Minibinder design against a Pontibacter lipocalin-like domain-containing protein

The target is a lipocalin-like domain-containing protein from Pontibacter.

Target sequence: MKKIWGLAAMATILLGLATGCAKSDEDMQPVTKENGLRESVQGKWRIERVNNKLCRGGTCTSVMYTGTANDYFEFKPDSAYLQRASMQSSNSVYRDSFKADYSQPNSFVLSNFGWSARFRVMHRDQRLLVLEGIYYGSDPSAIFTDTYYLYR

Starting binder sequence: EEAEKLLDKLIKLFFKIGPKIVANLSPKQKEKVYEQLLEVVDDIAEDGGDPEELSDEEAESIVEEIIKKVLEEDQ

The predicted pose of the binder on its target:
């Protein structure tokens, strides 16, 4: 006979009903660590160079871009802006805006219009900031990694 | 496989065209270029074509047209 089946079913039902919604209370709100990252990256950072990389499987291809005077990454408490000189006109720029989410001590997420990427801090001091942004589109096997070498 | 090799070739050509072009494409534009490169490879394979018969000049032209198209769509 199936005594084990009967006990398992009864125990499962009783535990579910007896405990009720206890699980809703457990979670400490993640204790908000002082997130020095948000404060430390604030402001405008000039771009020294950007390494743009795309990896598919074990194969990676990359190219290094040297920044110009019109290129910068600017961070505000809940937003970020990436400005780059236009290839089509010497007097125009491309400017991307993002929502910024600082929920981790050494990384943050930038997002807009269904796009997002996590940026990890690879090096940080008062004058230098190195960020690695990782993202992909509809093909998750093709991962872009943009490394920004920033200064101020 | 041969389709994968062609895609890898096209990706390398995309990055070789120029660091300024690659860096000045937004992340969304770079994803779009990749998606269109993938479509080209898939189309060649579906037509029974031989990806290895694509010359370096033809491959470069394909990549340049895709980049141009992606940049123009955002104008």
């Amino acid at each position: 006979m199936k005594k084990i089946w009967g006990l398992a079913a009864m125990a499962t039902i009783l535990l579910g009903l007896a405990t009720g919604c206890a699980k809703s209370d457990e979670d400490m709100q993640p204790v908000t660590k002082e997130n020095g990252l948000r404060e430390s990256v604030q402001g405008k950072w000039r771009i020294e160079r950007v390494n743009n990389k795309l990896c598919r499987g074990g194969t990676c291809t990359s190219v290094m871009y040297t920044g110009t005077a019109n290129d910068y990454f600017e961070f505000k408490p809940d937003s970020a802006y990436l400005q780059r000189a236009s290839m089509q006109s010497s007097n125009s720029v491309y400017r991307d805006s993002f929502k910024a989410d600082y929920s981790q001590p050494n990384s943050f997420v930038l997002s807009n219009f269904g796009w997002s990427a996590r940026f990890r801090v690879m090096h940080r001091d008062q004058r230098l900031l190195v960020l690695e942004g990782i993202y992909y589109g509809s093909d998750p096997s093709a991962i872009f990694t943009d490394t920004y070498y920033l200064y101020r | 496989e041969e389709a994968e090799k062609l895609l890898d070739k096209l990706i390398k050509l995309f990055f070789k065209i120029g660091p300024k072009i690659v860096a000045n494409l937004s992340p969304k534009q770079k994803e779009k270029v990749y998606e269109q490169l993938l479509e080209v490879v898939d189309d060649i394979a579906e037509d029974g074509g031989d990806p290895e018969e694509l010359s370096d000049e033809e491959a470069e032209s394909i990549v340049e047209e895709i980049i141009k198209k992606v940049l123009e769509e955002d104008q």

All structures and binding effects described here come from computational prediction, and none has been measured in a laboratory.

The first trial makes the replacement Leu7→Arg in the starting binder, which serves as the baseline. Leu7, in helix 1, lies against the target's Arg56. Introducing Leu7→Arg is predicted to lower affinity sharply. The variant cannot be placed on the target with confidence, so its contacts are unknown. A plausible cause is repulsion between the new arginine and Arg56.

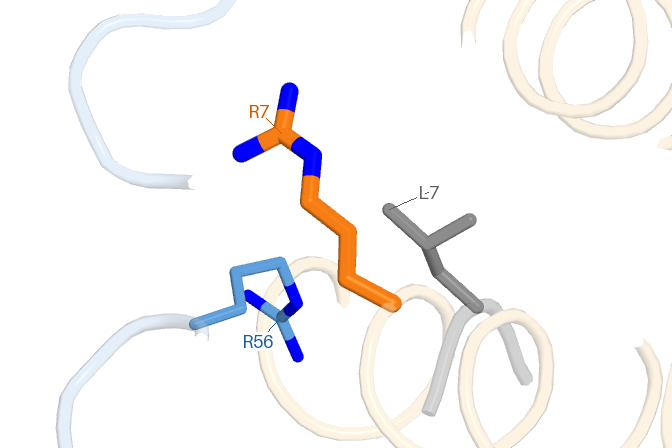
Leu7→Arg beside target Arg56, with the old side chain in gray, the new one in orange and the target's residues in blue. Throughout, dashed lines are the polar contacts of just the one model drawn; the text follows the consensus of the predictions, so the two can differ.

The next trial pairs Lys12→Glu in helix 1 with Pro27→Ser in helix 3. Lys12 grazes the target's Thr61, and Pro27 rests on its Trp115 and Tyr135. The likely effect is that binding gets much weaker. Both new residues keep the same partners, while binder Tyr34 gains target Leu54 and binder Glu31 loses target Tyr136. These small shifts do not explain the drop, and neither replacement can be singled out.

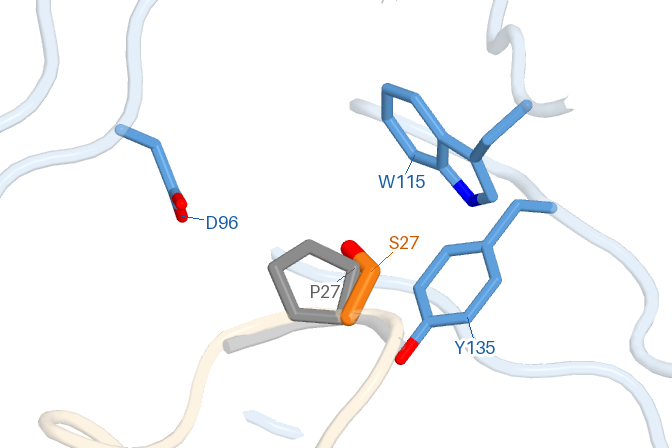
Pro27→Ser with target Asp96, Trp115 and Tyr135.

Lys5→Ala changes a helix 1 residue that has no consistent contact with the target. It is expected to leave binding about as it is. Ala5 is also out of reach, which probably accounts for the result, although a few contacts rearrange elsewhere. The baseline keeps Lys5.

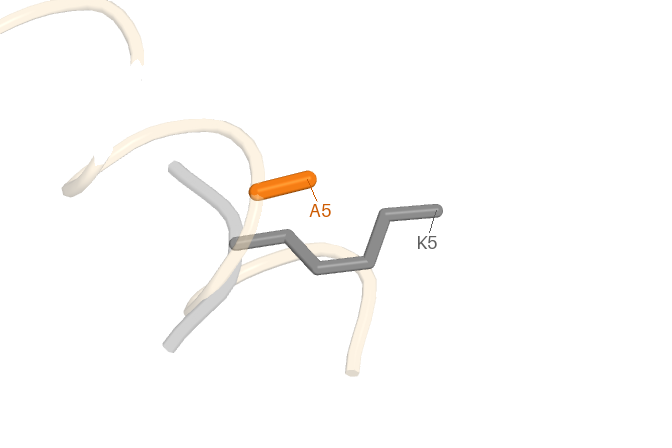
Lys5→Ala, with no target residue near enough to draw.

Asp8→Gln alters a helix 1 residue that forms a salt bridge with the target's Arg56. Binding is evaluated for this replacement, which helps it in the prediction. Gln8 gives up the salt bridge, but hydrogen-bonds to the backbone of Arg56 and lies against target Thr59. The longer, neutral side chain seems to reach the strand better, and binder Glu4 remains to pair with the arginine's charge. Gln8 enters the baseline.

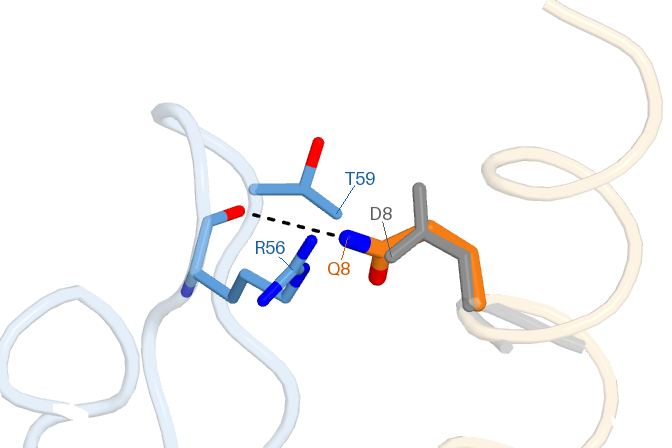
Asp8→Gln with target Arg56 and Thr59.

Leu71→Ile is in helix 4, where the leucine has no lasting hold on the target. Introducing it is predicted to keep affinity about the same. Ile71 only brushes the target's Met87, and exchanging similar hydrophobic side chains at the edge of the interface probably matters little. Leu71 stays.

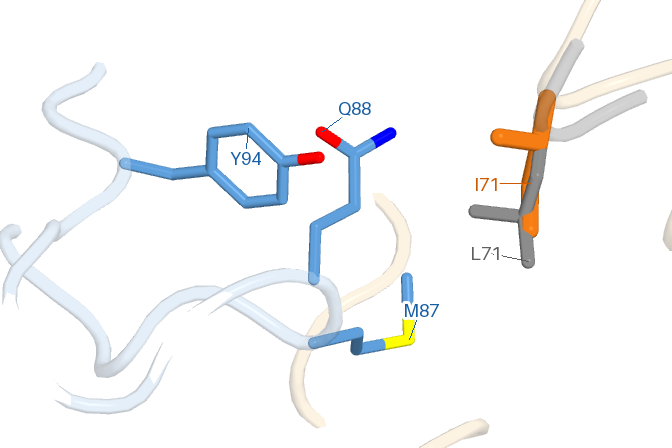
Leu71→Ile with target Met87, Gln88 and Tyr94.

Glu4→Arg and Lys12→Ile are tried together in helix 1. Glu4 makes a salt bridge with the target's Arg56, and Lys12 just reaches its Thr61. The likely effect is that binding gets far weaker. Arg4 puts a positive charge close to Arg56, binder Gln8 loses its hydrogen bond to that residue's backbone, and Ile12 still only grazes Thr61. Turning attraction into repulsion is the likeliest reason, though a contribution from Ile12 cannot be excluded.

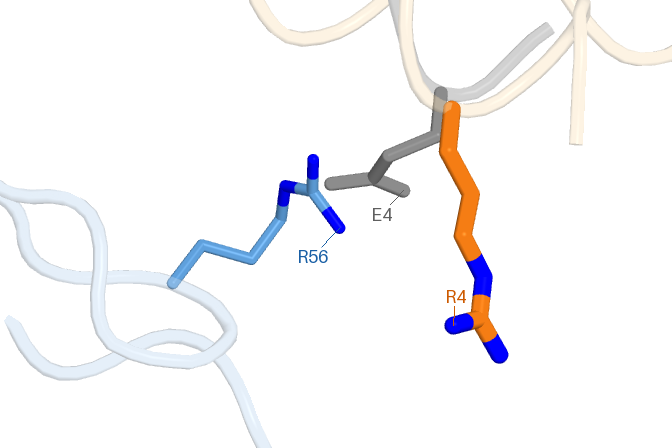
Glu4→Arg with target Arg56.

Lys28→Pro and Glu31→Ile both fall in helix 3. Lys28 skims the target's Gly114 and Trp115, while Glu31 lies against its Tyr135, Tyr136, Gly137 and Phe144. The pair is expected to improve binding. Pro28 settles onto Trp115, and Ile31 keeps the partners the glutamate had. This aromatic patch probably prefers nonpolar neighbors to charged ones, and proline is generally well accepted in the first turn of a helix. The gain belongs to the pair, and both replacements join the baseline.

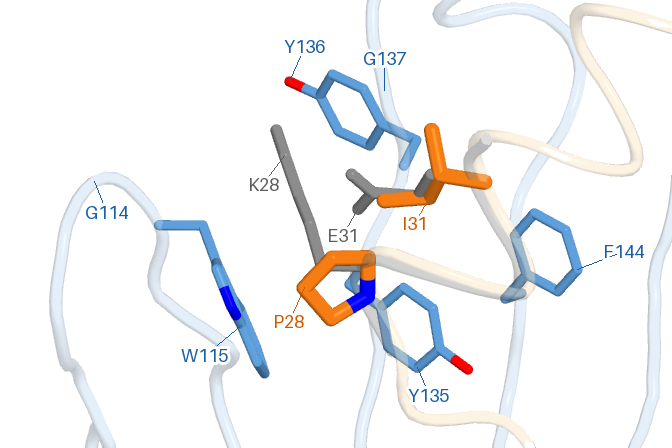
Glu31→Ile and Lys28→Pro with target Gly114, Trp115, Tyr135, Tyr136, Gly137 and Phe144.

Phe15→Val in helix 1 comes with Leu25→Val in a loop. Phe15 spans two target strands, covering Asn52, Lys53 and Leu54 on one and Thr61, Ser62 and Val63 on the other. Binder Leu25 is in marginal contact with target Arg84. When evaluated, the combination hurts predicted binding. Val15 reaches only the Thr61 strand, while Val25 remains marginal. The binder shifts, and its Lys20 loses target Tyr65 and Met87. Valine may be too small to replace the ring, although the loop replacement could also contribute.

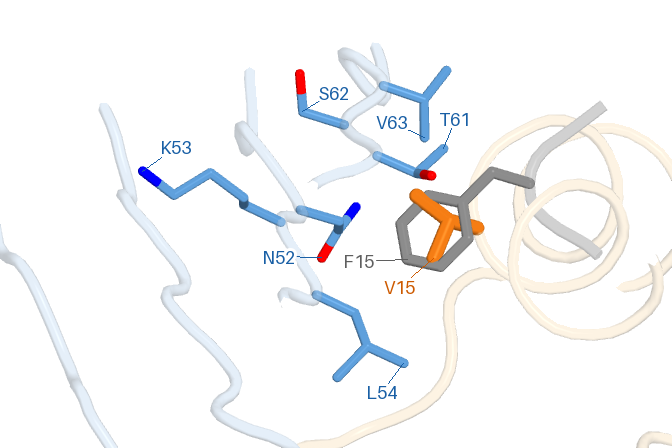
Phe15→Val with target Asn52, Lys53, Leu54, Thr61, Ser62 and Val63.

Phe15→Ile is combined with Ser26→Gln. Phe15 bridges the same two strands, and the loop residue Ser26 lightly touches the target's Arg84 and Asp96. Introducing both is predicted to keep affinity roughly level. Ile15 loses target Asn52 and Lys53 but holds Leu54 and the Thr61 strand. Gln26 hydrogen-bonds to Asp96, and the binder's Ile11, Phe14 and Lys16 pick up contacts. Isoleucine may be bulky enough to serve, or these gains may offset a loss. Neither replacement is kept.

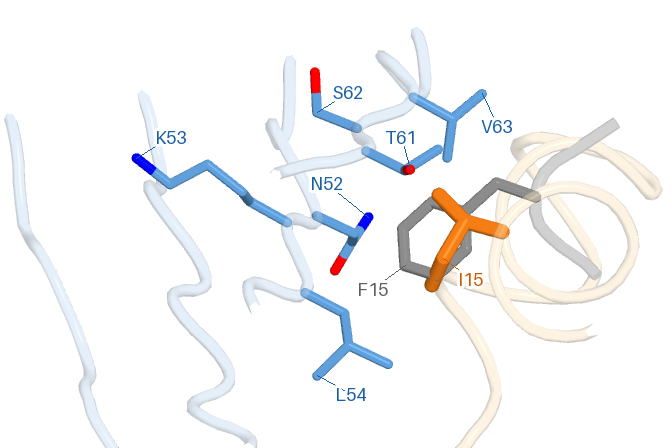
Phe15→Ile with target Asn52, Lys53, Leu54, Thr61, Ser62 and Val63.

Leu54→Val changes the binder's own Leu54, a loop residue with no regular target contact. The likely effect is that binding gets neither stronger nor weaker. Val54 likewise stays clear of the target, so this conservative swap presumably has nothing to act on. The baseline is unchanged.

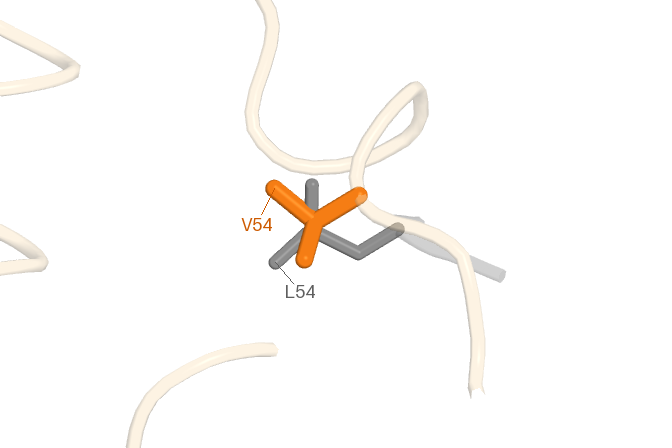
Binder Leu54→Val, with no target residue within drawing range.

Glu4→Asp and Lys12→Asp return to helix 1, where Glu4 leans on the target's Arg56 in a salt bridge and Lys12 grazes its Thr61. Together they are expected to leave binding much as it is. Asp4 preserves the salt bridge, and Asp12 hydrogen-bonds to Thr61. Binder Gln8 trades its bond to the Arg56 backbone for others to Arg56 and Thr61. The charge at position 4 seems to matter more than the length, and an acid at position 12 is not always costly. The pair is not carried forward.

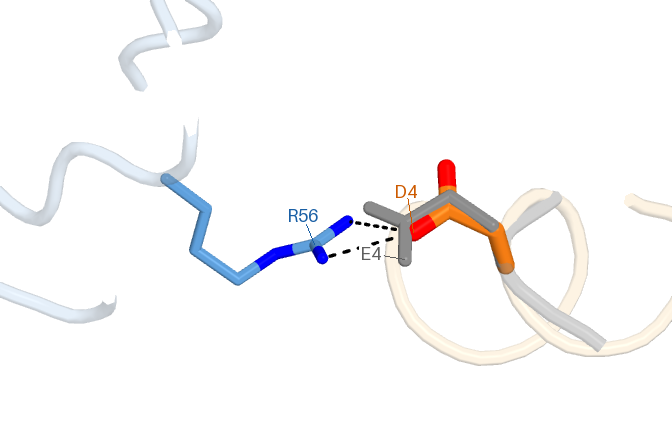
Glu4→Asp with target Arg56, the old binder overlaid on the new pose.

Glu1→Ser is tried with Ala23→Phe. Glu1, at the binder's N-terminus, makes no stable target contact. Ala23, in helix 2, touches the target's Tyr65 and hydrogen-bonds through its backbone to Arg84. On evaluation, the pair helps predicted binding. Phe23 keeps that bond and fits against target Val50, Tyr65 and Arg84, while binder Asn24 adds a backbone hydrogen bond to Arg84. Ser1 stays off the target. The ring probably fills space that alanine left empty, though it is not tested alone. Both replacements pass into the baseline.

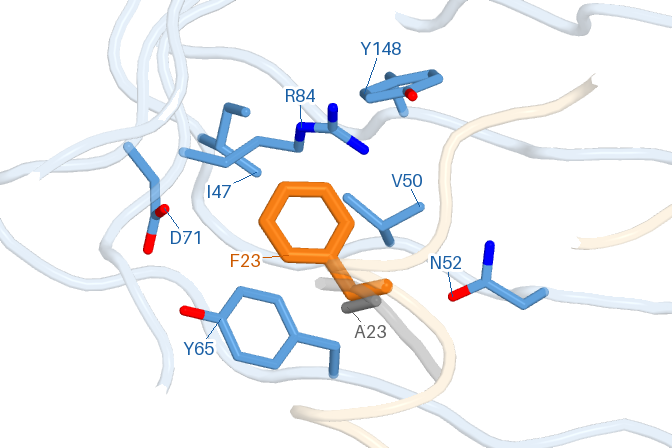
Ala23→Phe among target residues including Val50, Tyr65 and Arg84.

Phe15→Tyr is paired with Leu25→Asp. Phe15 covers the strands carrying target Leu54 and Val63, and Leu25 only skims target Arg84. Introducing the two is predicted to lower affinity. Tyr15 keeps all of the phenylalanine's partners, and Asp25 makes no salt bridge with Arg84. The binder moves, however, pulling its Pro19 off target Tyr65 and its Lys20 off Tyr65 and Met87. Either the added hydroxyl or the new charge in the loop could be displacing helix 2.

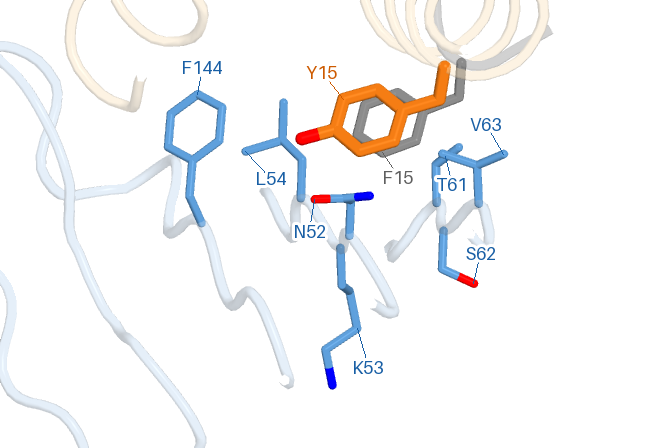
Phe15→Tyr with target residues including Asn52, Leu54, Thr61, Val63 and Phe144.

Ile21→Trp in helix 2 accompanies Lys32→Tyr in helix 3. Ile21 sits against the target's Met87, and Lys32 has no steady partner on the target. The likely effect is that binding stays about the same. Trp21 still meets only Met87, and Tyr32 finds nothing to touch. Binder Leu71 loses a contact with Met87, and binder Phe15 one with target Asn52. The extra bulk appears to reach no new surface, and the baseline stands.

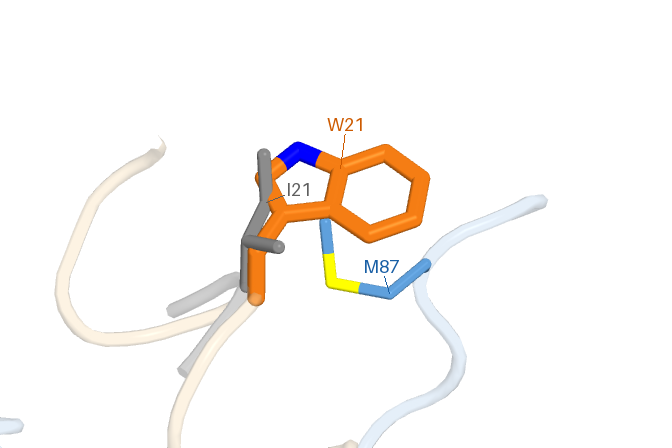
Ile21→Trp with target Met87.

Phe15→Gly and Ile21→Thr change the residue lying across the target's two strands and the one resting on its Met87. They are expected to weaken binding. Gly15 has only faint contact with target Thr61 and Val63, while Thr21 still reaches Met87. Binder Gln8 also loses its bond to the backbone of target Arg56. Removing the ring is the likelier cause, since glycine covers little surface and tends to destabilize helices, but the threonine may share in the loss.

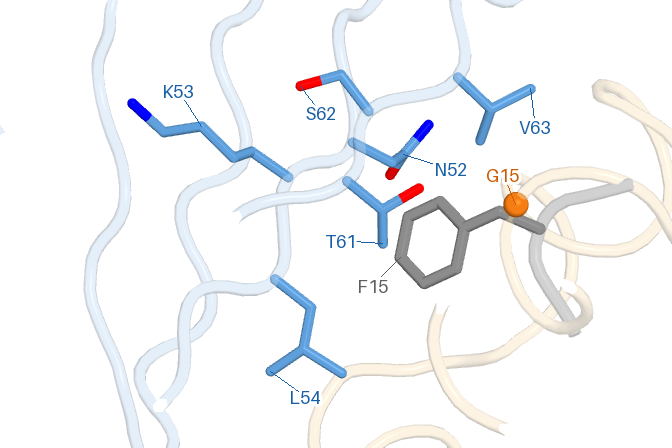
Phe15→Gly with target Asn52, Lys53, Leu54, Thr61, Ser62 and Val63.

Phe15→Val is next combined with Glu35→Val. Phe15 makes its broad strand contact, and Glu35, in helix 3, hydrogen-bonds to the side chain and backbone of the target's Ser138. Evaluated together, they hurt predicted binding. Val15 touches target Leu54 and the Thr61 strand but misses Asn52 and Lys53, and Val35 loses hold of the target. Both pairings containing Val15 fare poorly, which suggests that valine is too small there, although the lost bonds to Ser138 may also count.

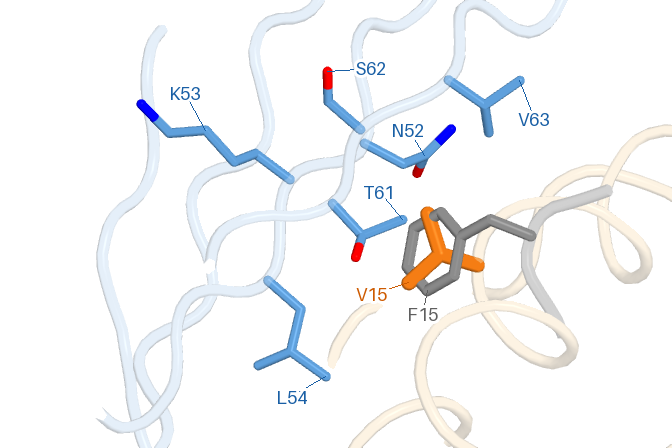
Phe15→Val with target Asn52, Lys53, Leu54, Thr61, Ser62 and Val63.

Pro27→Glu and Lys32→Asn are both in helix 3. Pro27 lies on the target's Trp115 and Tyr135, while Lys32 has no regular contact. Introducing them is predicted to keep affinity near its present level. Glu27 retains both aromatic partners, despite approaching the like charge of target Asp146, and Asn32 stays off the target. Position 27 therefore does not seem to require proline, which leaves the earlier drop with Lys12→Glu and Pro27→Ser unexplained. Neither replacement is adopted.

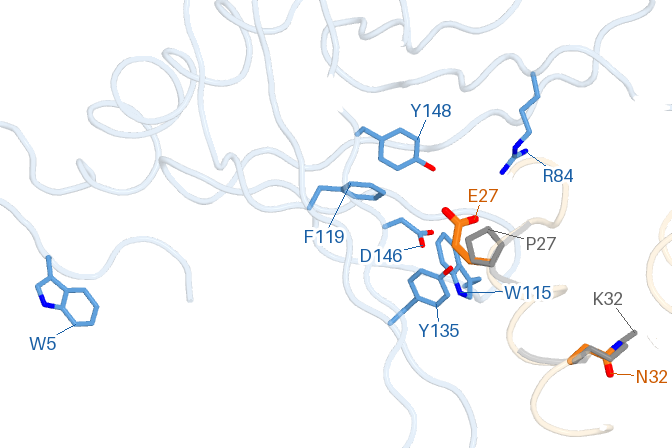
Pro27→Glu with target residues including Trp115, Tyr135 and Asp146.

Glu46→Asp shortens a helix 3 residue that does not engage the target. It is expected to leave binding as is. Asp46 keeps the charge and makes no steady contact either, so the interface is probably indifferent to it. Glu46 stays.

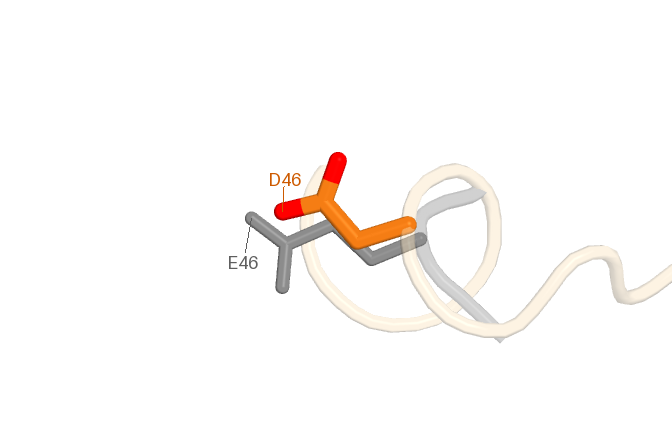
Glu46→Asp, with no target residue close enough to show.

The best design overall is the closing baseline, which carries Glu1→Ser, Asp8→Gln, Ala23→Phe, Lys28→Pro and Glu31→Ile. It is predicted to bind far better than the starting binder, and its interface is modelled with confidence.

Final binder sequence: SEAEKLLQKLIKLFFKIGPKIVFNLSPPQKIKVYEQLLEVVDDIAEDGGDPEELSDEEAESIVEEIIKKVLEEDQ

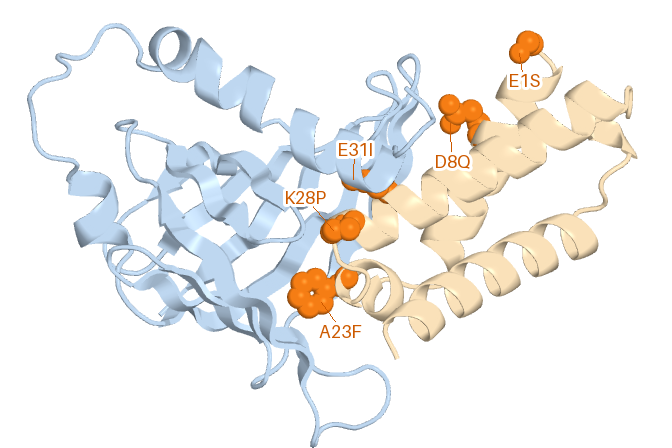
The final complex, with the target in pale blue, the binder in pale orange and the side chains that differ from the start as orange spheres.

Around the target's Arg56, the predictions favor an acid at binder position 4, leucine at 7, and glutamine at 8 to reach the strand backbone. They disfavor arginine at 7 and probably at 4. Across the strands bearing target Leu54 and Val63, they favor a large hydrophobic side chain at binder position 15. Phenylalanine is retained and isoleucine is tolerated in one pairing, while designs with valine, glycine or tyrosine all do worse, always alongside another replacement.

The predictions also favor an aromatic ring at binder position 23, against target Val50, Tyr65 and Arg84, and nonpolar residues at binder positions 28 and 31, against the patch formed by target Trp115, Tyr135, Tyr136 and Phe144. The favored design keeps binder Lys30 paired with target Asp146, binder Tyr34 bonded to target Arg56 and Asp139, and binder Glu35 bonded to target Ser138, though none of these is tested alone. Extra bulk at binder position 21 and replacements at the outlying positions 5, 32, 46, 54 and 71 bring no predicted gain.